A nanobody against a Chloroflexota STAS/SEC14 domain-containing protein

The binder covers a mostly helical patch and an adjoining loop on this STAS/SEC14 domain-containing protein from Chloroflexota, a surface that mixes hydrophobic side chains with serines and arginines.

Target: MPVTLELIENGRVLSVTFIDPWAMSDALSLFPELERIYNAAERPIHALIDARQSKLPSSGALRARESPAFKHPMSGHMAVVGAASVVRAVAETVFRLARFQRVTFFDTYEEGLAFLRTLLAQEAEASADSQATMNS

Starting nanobody: QVQLQESGGGLVQAGGSLRLSCKASGITFSDALTTWYRQAPGKERELVALIGDDGIIETVDSVKGRFTISRDNVQNTVYLEMNNLKPEDTAVYYCNAQGQFSTDDYWGQGTQVTVSS

A model of the two together, with the target as the first chain:
Amino acid sequence: MPVTLELIENGRVLSVTFIDPWAMSDALSLFPELERIYNAAERPIHALIDARQSKLPSSGALRARESPAFKHPMSGHMAVVGAASVVRAVAETVFRLARFQRVTFFDTYEEGLAFLRTLLAQEAEASADSQATMNS
Amino acid sequence: QVQLQESGGGLVQAGGSLRLSCKASGITFSDALTTWYRQAPGKERELVALIGDDGIIETVDSVKGRFTISRDNVQNTVYLEMNNLKPEDTAVYYCNAQGQFSTDDYWGQGTQVTVSS
């Protein structure tokens, strides 16, 4: 339970919360469920990584680069909230090694969630425009 | 075979300095994330400082300004220079490294730092 996963925003945002103490195995154990969620997705699913109560695991942090959140075609943007500077430095290394660029860091949970909601609104507008064009 | 060997620990008075070294064989630090951890008796292991393969450095707030991590790529050695040491810095200090192409990370045996008041 030190790393938990919840779908929010009507299934469009994966919220992952890290609470100390946690081990890399806790995060890795979520990968099969992440893959199932992405496999069932019809639209990109964004991620909200809540690091406000997190320090790094004691070892193995670079194994995070194996996450479906970086590689799956249905993964969207990642908002990381509340990361301490050392956590951010390691996360940036993981993102670079995973060649994952769709990430933004925020100081607060509210800023990160608002950003993701902006993306969802833009996607709905684009979808409505496409549907209107096809119907015309 | 990957081996990490820490050295440079010892007994020092408060306000003193030590430089820890971590020498590697079987892994190249310029291709690894290298981290110094410490563990005091009865406490959980905690991160102190890190240096990425790209040379990016971070240090935790409790030691920022007093501890400096660095790397010598020719000698394949990572250092932790510790200045203005305090009794609360007393711990076993461990070097940890994880290579870009490895699923495993590696630990040294640790070196004891004892800061007397």
């Amino acid at each position: 339970m030190p790393v938990t996963l919840e779908l929010i925003e009507n299934g469009r945002v994966l919220s992952v919360t890290f609470i100390d103490p946690w081990a890399m195995s806790d995060a890795l154990s979520l990968f099969p469920e992440l893959e199932r969620i992405y496999n069932a997705a019809e639209r990109p699913i964004h991620a909200l990584i809540d690091a406000r109560q997190s320090k790094l695991p004691s070892s193995g942090a670079l194994r995070a680069r194996e996450s479906p959140a970086f590689k799956h075609p249905m993964s969207g943007h990642m908002a990381v909230v509340g990361a301490a500077s050392v956590v951010r430095a390691v996360a940036e290394t993981v993102f670079r090694l995973a060649r994952f660029q769709r990430v933004t860091f925020f100081d607060t949970y509210e800023e990160g969630l608002a950003f993701l909601r902006t993306l969802l609104a833009q996607e709905a507008e684009a979808s409505a425009d496409s549907q209107a064009t096809m119907n015309s | 075979q990957v081996q990490l060997q820490e050295s440079g620990g010892g007994l020092v008075q408060a306000g003193g300095s030590l430089r820890l070294s971590c020498k590697a064989s079987g892994i190249t630090f310029s291709d690894a994330l290298t981290t110094w951890y410490r563990q005091a008796p009865g406490k959980e292991r905690e991160l102190v400082a890190l240096i990425g393969d790209d040379g990016i450095i971070e240090t935790v707030d409790s030691v920022k300004g007093r501890f400096t991590i660095s790397r010598d790529n020719v000698q394949n050695t990572v250092y932790l220079e510790m200045n203005n040491l305090k009794p609360e810095d007393t711990a076993v200090y461990y070097c940890n490294a994880q290579g870009q192409f490895s699923t495993d990370d590696y630990w040294g045996q640790g070196t004891q730092v004892t800061v007397s008041s």

All structures are predictions, and every reported effect rests on a computed assessment of the interface rather than a measurement. Numbering is sequential along each chain, not by an antibody scheme. Swaps are always in the binder, and each mutant is made from the best design so far, initially the starting nanobody.

Mutant 1. L50->R + D54->L changes CDR2, where L50 grazes target L56, V86, A89 and V90, and D54 forms a salt bridge with target R96. Relative to the start, the pair makes a far poorer predicted binder. No reliable pose emerges. A charge beside hydrophobic residues and the lost salt bridge are both plausible causes.

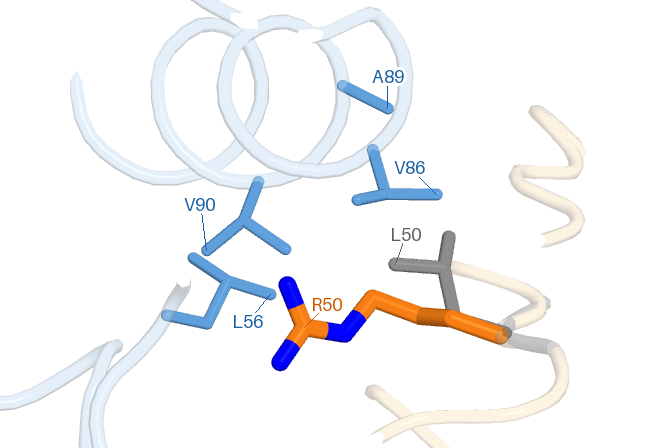
L50->R overlaid on the earlier pose near target L56, V86, A89 and V90, with the old side chain gray, the new one orange and target residues blue. Here and below, any dashes link polar atoms that lie close in one sampled model; the text counts only contacts that most of the models share.

Mutant 2. E58->W replaces a CDR2 glutamate that hydrogen-bonds to target S85 and lies against S85, V86 and A89. Next to the start, this variant is predicted to bind much worse. Its placement is uncertain, and the large indole may not fit here.

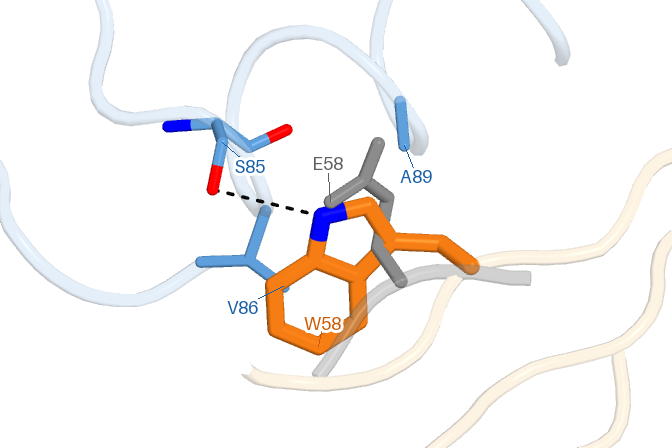
E58->W with target S85, V86 and A89.

Mutant 3. L50->Q + D105->H alters the lightly engaged leucine and a CDR3 aspartate that touches target S59 and hydrogen-bonds to the G60 backbone. Predicted recognition of the target is far poorer. The complex is poorly defined, and either added polarity at 50 or lost charge at 105 could be responsible.

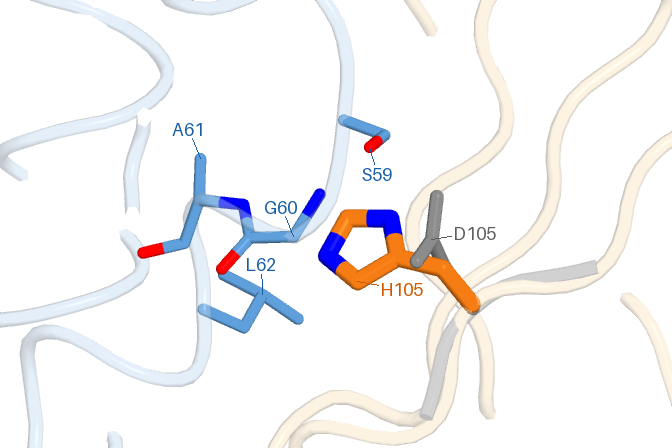
D105->H overlaid on the earlier pose near target S59, G60, A61 and L62.

Mutant 4. L50->M + Q98->T pairs another swap at 50 with one in CDR3, where Q98 rests on target G60 and L62 and hydrogen-bonds to the backbone of A61 and L62. All told, the variant is expected to bind far more weakly. It has no dependable pose. Threonine may be too short to reach that backbone, though methionine could share the blame.

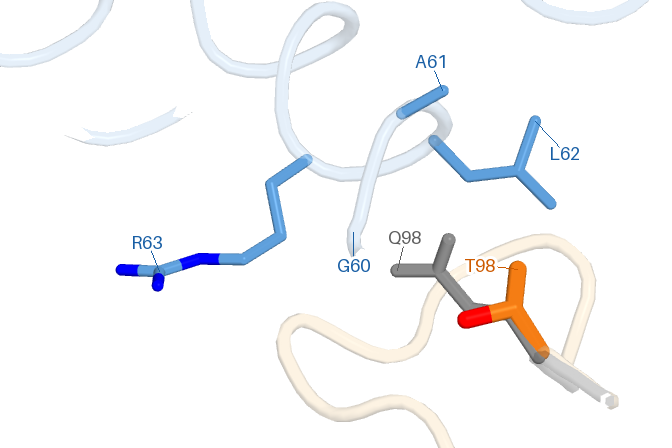
Q98->T overlaid on the earlier pose near target G60, A61, L62 and R63.

Mutant 5. D105->Y puts an aromatic ring in place of the aspartate beside target S59 and G60. Relative to the start, it makes a much poorer binder in the model. The binder cannot be placed with confidence, which suggests that this loop prefers a compact acid to a bulky ring.

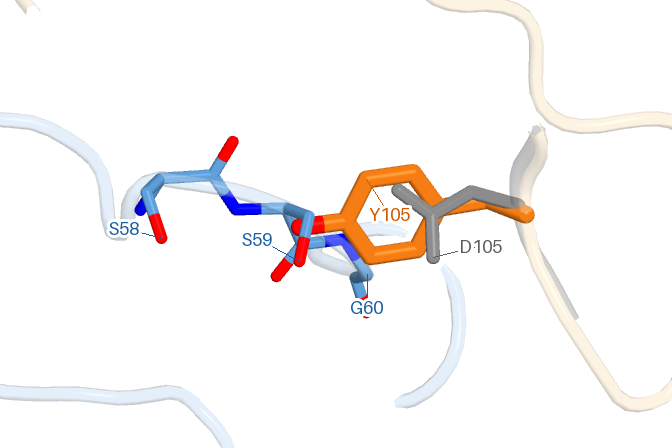
D105->Y overlaid on the earlier pose near target S58, S59 and G60.

Mutant 6. D53->R + Q100->Y changes a CDR2 salt-bridge partner of target R96 and a CDR3 residue that touches target L97 and bonds through its backbone to R65. Next to the start, the variant is predicted to bind worse. The pose is unresolved. Repulsion between R53 and target R96 is a likely factor, but the tyrosine's part is unknown.

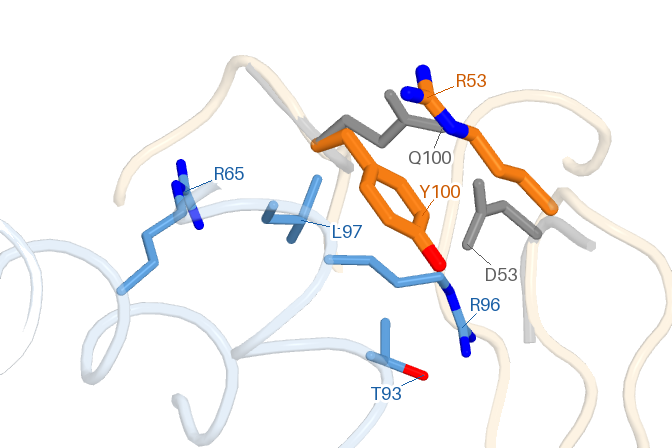
Q100->Y and D53->R with target R65, T93, R96 and L97.

Mutant 7. D54->E + Q98->E lengthens an acid paired with target R96 and adds charge beside the target's G60–L62 backbone. Predicted recognition is better, and this becomes the best design so far. E54 leans on R96 without the salt bridge. E98 keeps the glutamine's contacts and adds a hydrogen bond to the target R63 backbone, while binder T103 gains a backbone bond to R63. A carboxylate accepts hydrogen bonds well from backbone amides, which may explain the gain, although neither swap is tested alone.

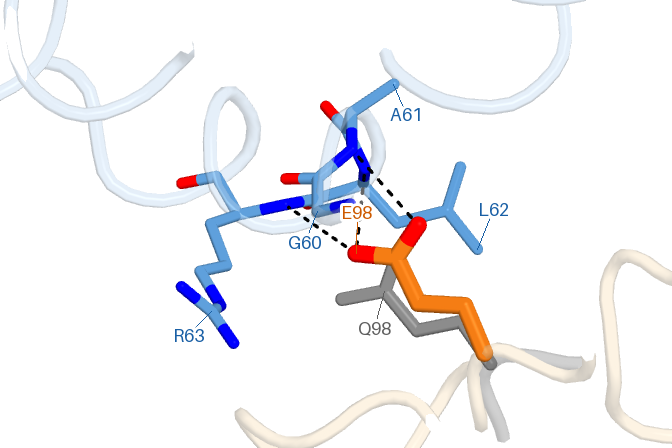
Q98->E with target G60, A61, L62 and R63.

Mutant 8. D105->Y is tried on the new design, where D105 touches target S59 and forms a salt bridge with R63. All told, the variant is modelled to bind more weakly. Tyrosine lies against S59 and G60, but both the salt bridge and binder T103's bond to R63 disappear. The added packing apparently does not replace the acid.

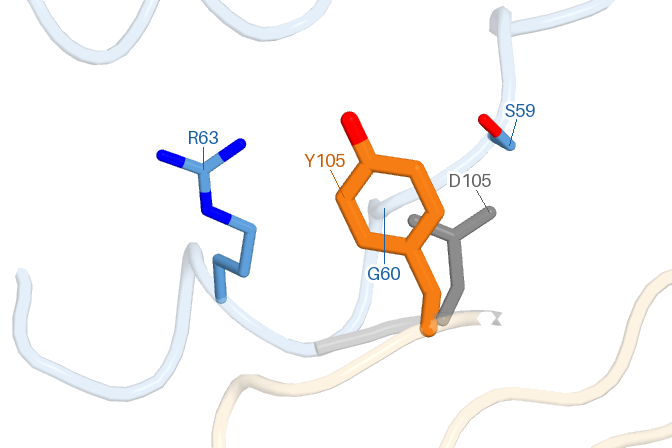
D105->Y with target S59, G60 and R63.

Mutant 9. E98->G removes the side chain that rests on target G60 and L62 and bonds to the A61–R63 backbone. Relative to the best design so far, it makes a far poorer predicted binder. No credible pose remains, suggesting that the side chain is an anchor, though glycine may also loosen CDR3.

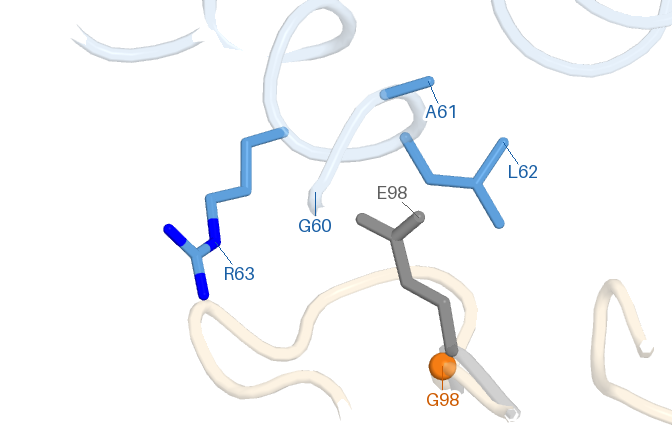
E98->G overlaid on the earlier pose near target G60, A61, L62 and R63.

Mutant 10. T103->M changes a CDR3 residue whose backbone hydrogen-bonds to target R63. Next to the best design so far, the variant is predicted to bind about equally well, and it is not kept. Methionine settles against target R63 and E66, charged neighbors that probably offer little reward for a hydrophobic side chain.

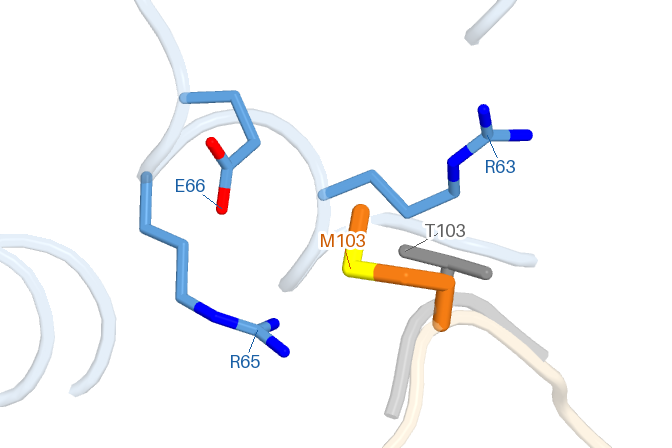
T103->M with target R63, R65 and E66.

Mutant 11. L50->I reshapes the leucine that brushes target L56, V86 and V90. Predicted recognition is intact but no better, so leucine stays. Isoleucine sits more closely against V86 and V90, while binder T103 loses its bond to target R63. Either branched hydrophobic residue seems to suit these valines.

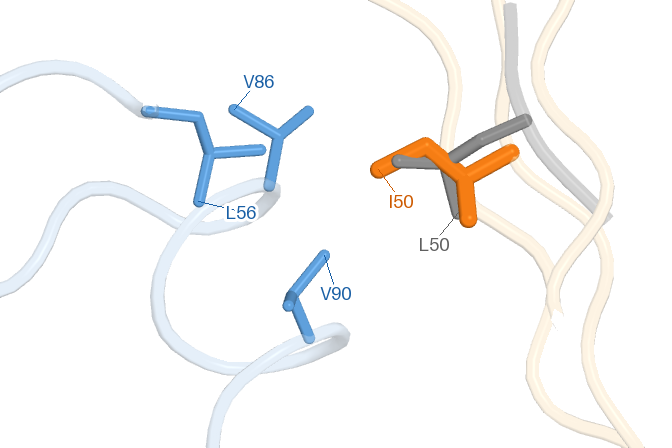
L50->I with target L56, V86 and V90.

Mutant 12. L50->R + E98->N places a charge by the same valines and a shorter, neutral amide by the target's A61–R63 backbone. All told, the variant is expected to bind far more weakly. The model finds no convincing arrangement. Asparagine may fall short of the backbone, but arginine at 50 is equally suspect.

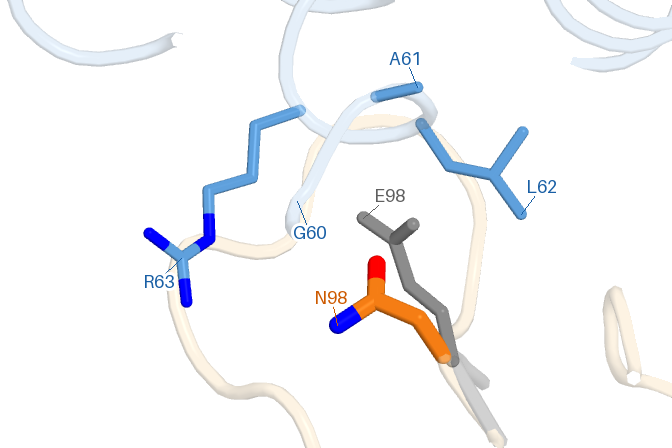
E98->N overlaid on the earlier pose near target G60, A61, L62 and R63.

Mutant 13. D105->E extends the acid that touches target S59 and pairs with R63. Relative to the best design so far, it makes an equivalent predicted binder and is not adopted. Glutamate trades the salt bridge for hydrogen bonds to target S59 and the G60 backbone. Either acid seems able to find polar partners here.

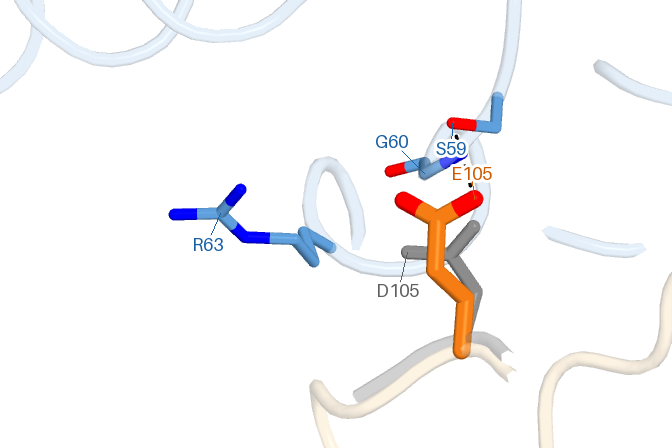
D105->E with target S59, G60 and R63.

Mutant 14. D53->R + S102->G reverses a charge paired with target R96 and trims a CDR3 serine whose backbone bonds to target R65. Next to the best design so far, the variant is predicted to bind much worse. Its position on the target is unclear. Charge repulsion fits both D53->R mutants, though a floppier CDR3 could contribute here.

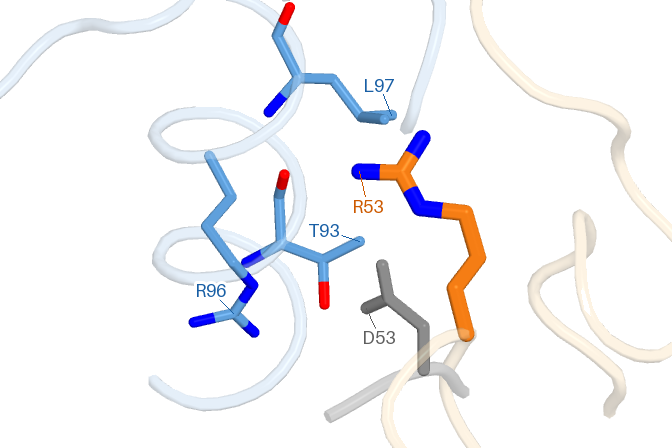
D53->R overlaid on the earlier pose near target T93, R96 and L97.

Mutant 15. G99->S adds a small side chain to a CDR3 position that only skims target L62 and R65. Predicted recognition is better, and the swap is carried forward. Serine's own contact is just as faint, but binder E54 forms a salt bridge with target R96, and framework Y37 and W107 gain packing on target S58 and S59, respectively. The benefit is probably indirect, perhaps through a stiffer CDR3.

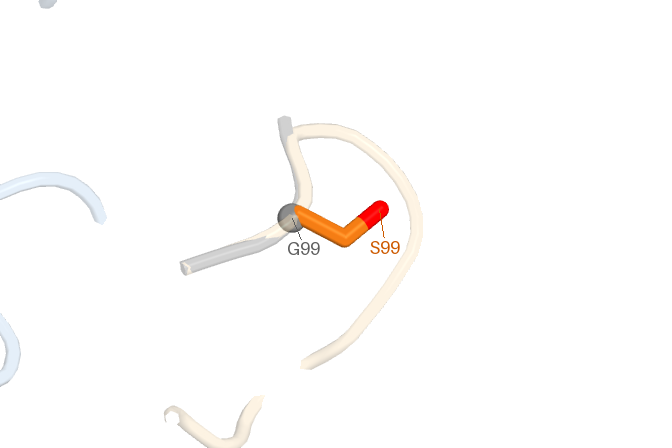
G99->S, with no target residue close enough to be drawn.

Mutant 16. G52->L adds bulk at a CDR2 position with no consistent target contact. All told, the variant is modelled to bind more weakly. Leucine reaches target T93, but binder E54 no longer leans on R96. The larger residue may crowd or reshape the loop that faces this arginine.

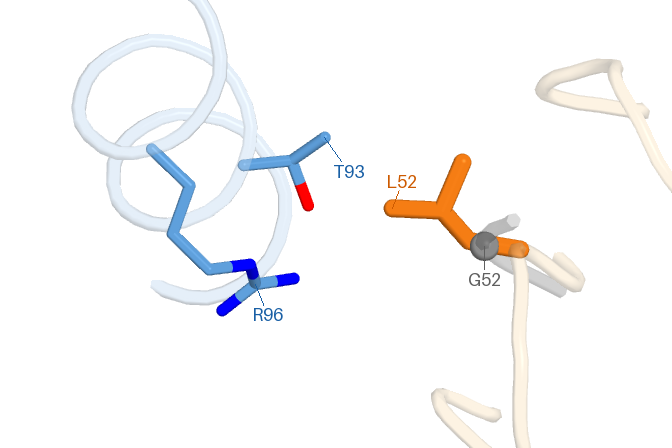
G52->L with target T93 and R96.

Mutant 17. E58->F replaces the glutamate that hydrogen-bonds to target S85 and contacts S85, V86 and A89. Relative to the best design so far, it makes a better predicted binder and is kept. Phenylalanine lies on S85 and V86, and the pose shifts. The backbones of binder S30 and G52 now bond to target R96, and binder D53 packs against it, while framework Y37 and L47 lose contact with target S58 and L56, respectively. Both hydrophobic packing and the repositioning may help. Tryptophan's poor result could reflect its greater size or the earlier background.

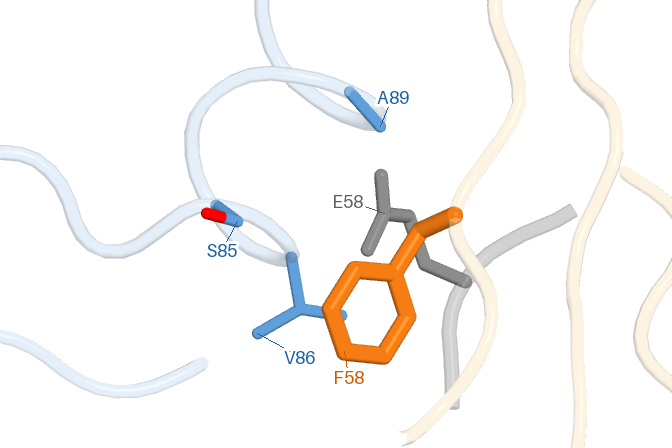
E58->F with target S85, V86 and A89.

The best design overall is mutant 17, which carries D54->E + E58->F + Q98->E + G99->S. It has a confidently modelled interface and is predicted to bind far better than the start.

Final nanobody: QVQLQESGGGLVQAGGSLRLSCKASGITFSDALTTWYRQAPGKERELVALIGDEGIIFTVDSVKGRFTISRDNVQNTVYLEMNNLKPEDTAVYYCNAESQFSTDDYWGQGTQVTVSS

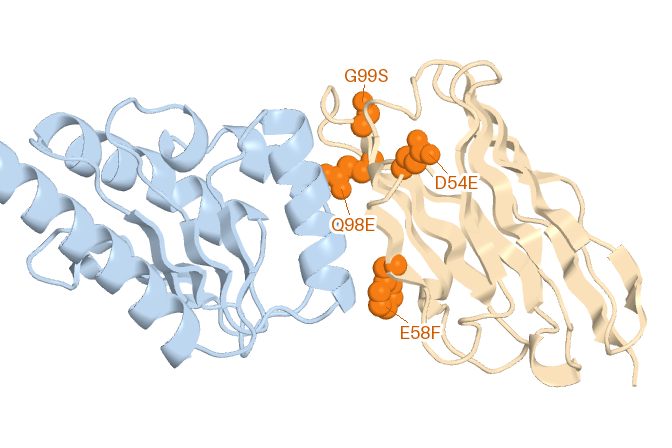
The whole final complex, with the target pale blue, the binder pale orange and side chains that differ from the start as orange spheres.

The predictions favor a binder that holds the target's G60–L62 backbone with glutamate at 98, supported by serine at 99 and by Q100 against target R65 and L97. They favor surrounding target R96 with an acid at 53 and backbone hydrogen bonds from S30 and G52, although binder R71 remains a nearby like charge. The target's hydrophobic face is best met by L33 on L62 and V90, I56 near A89, phenylalanine at 58 on V86, and leucine or isoleucine at 50. Either acid serves at 105, and 103 tolerates methionine.

The predictions argue against glycine at 98, leucine at 52, tyrosine at 105 and, at least in the starting design, tryptophan at 58. Arginine at 50 or 53 and threonine or asparagine at 98 also look unfavorable, but that evidence comes only from combined swaps.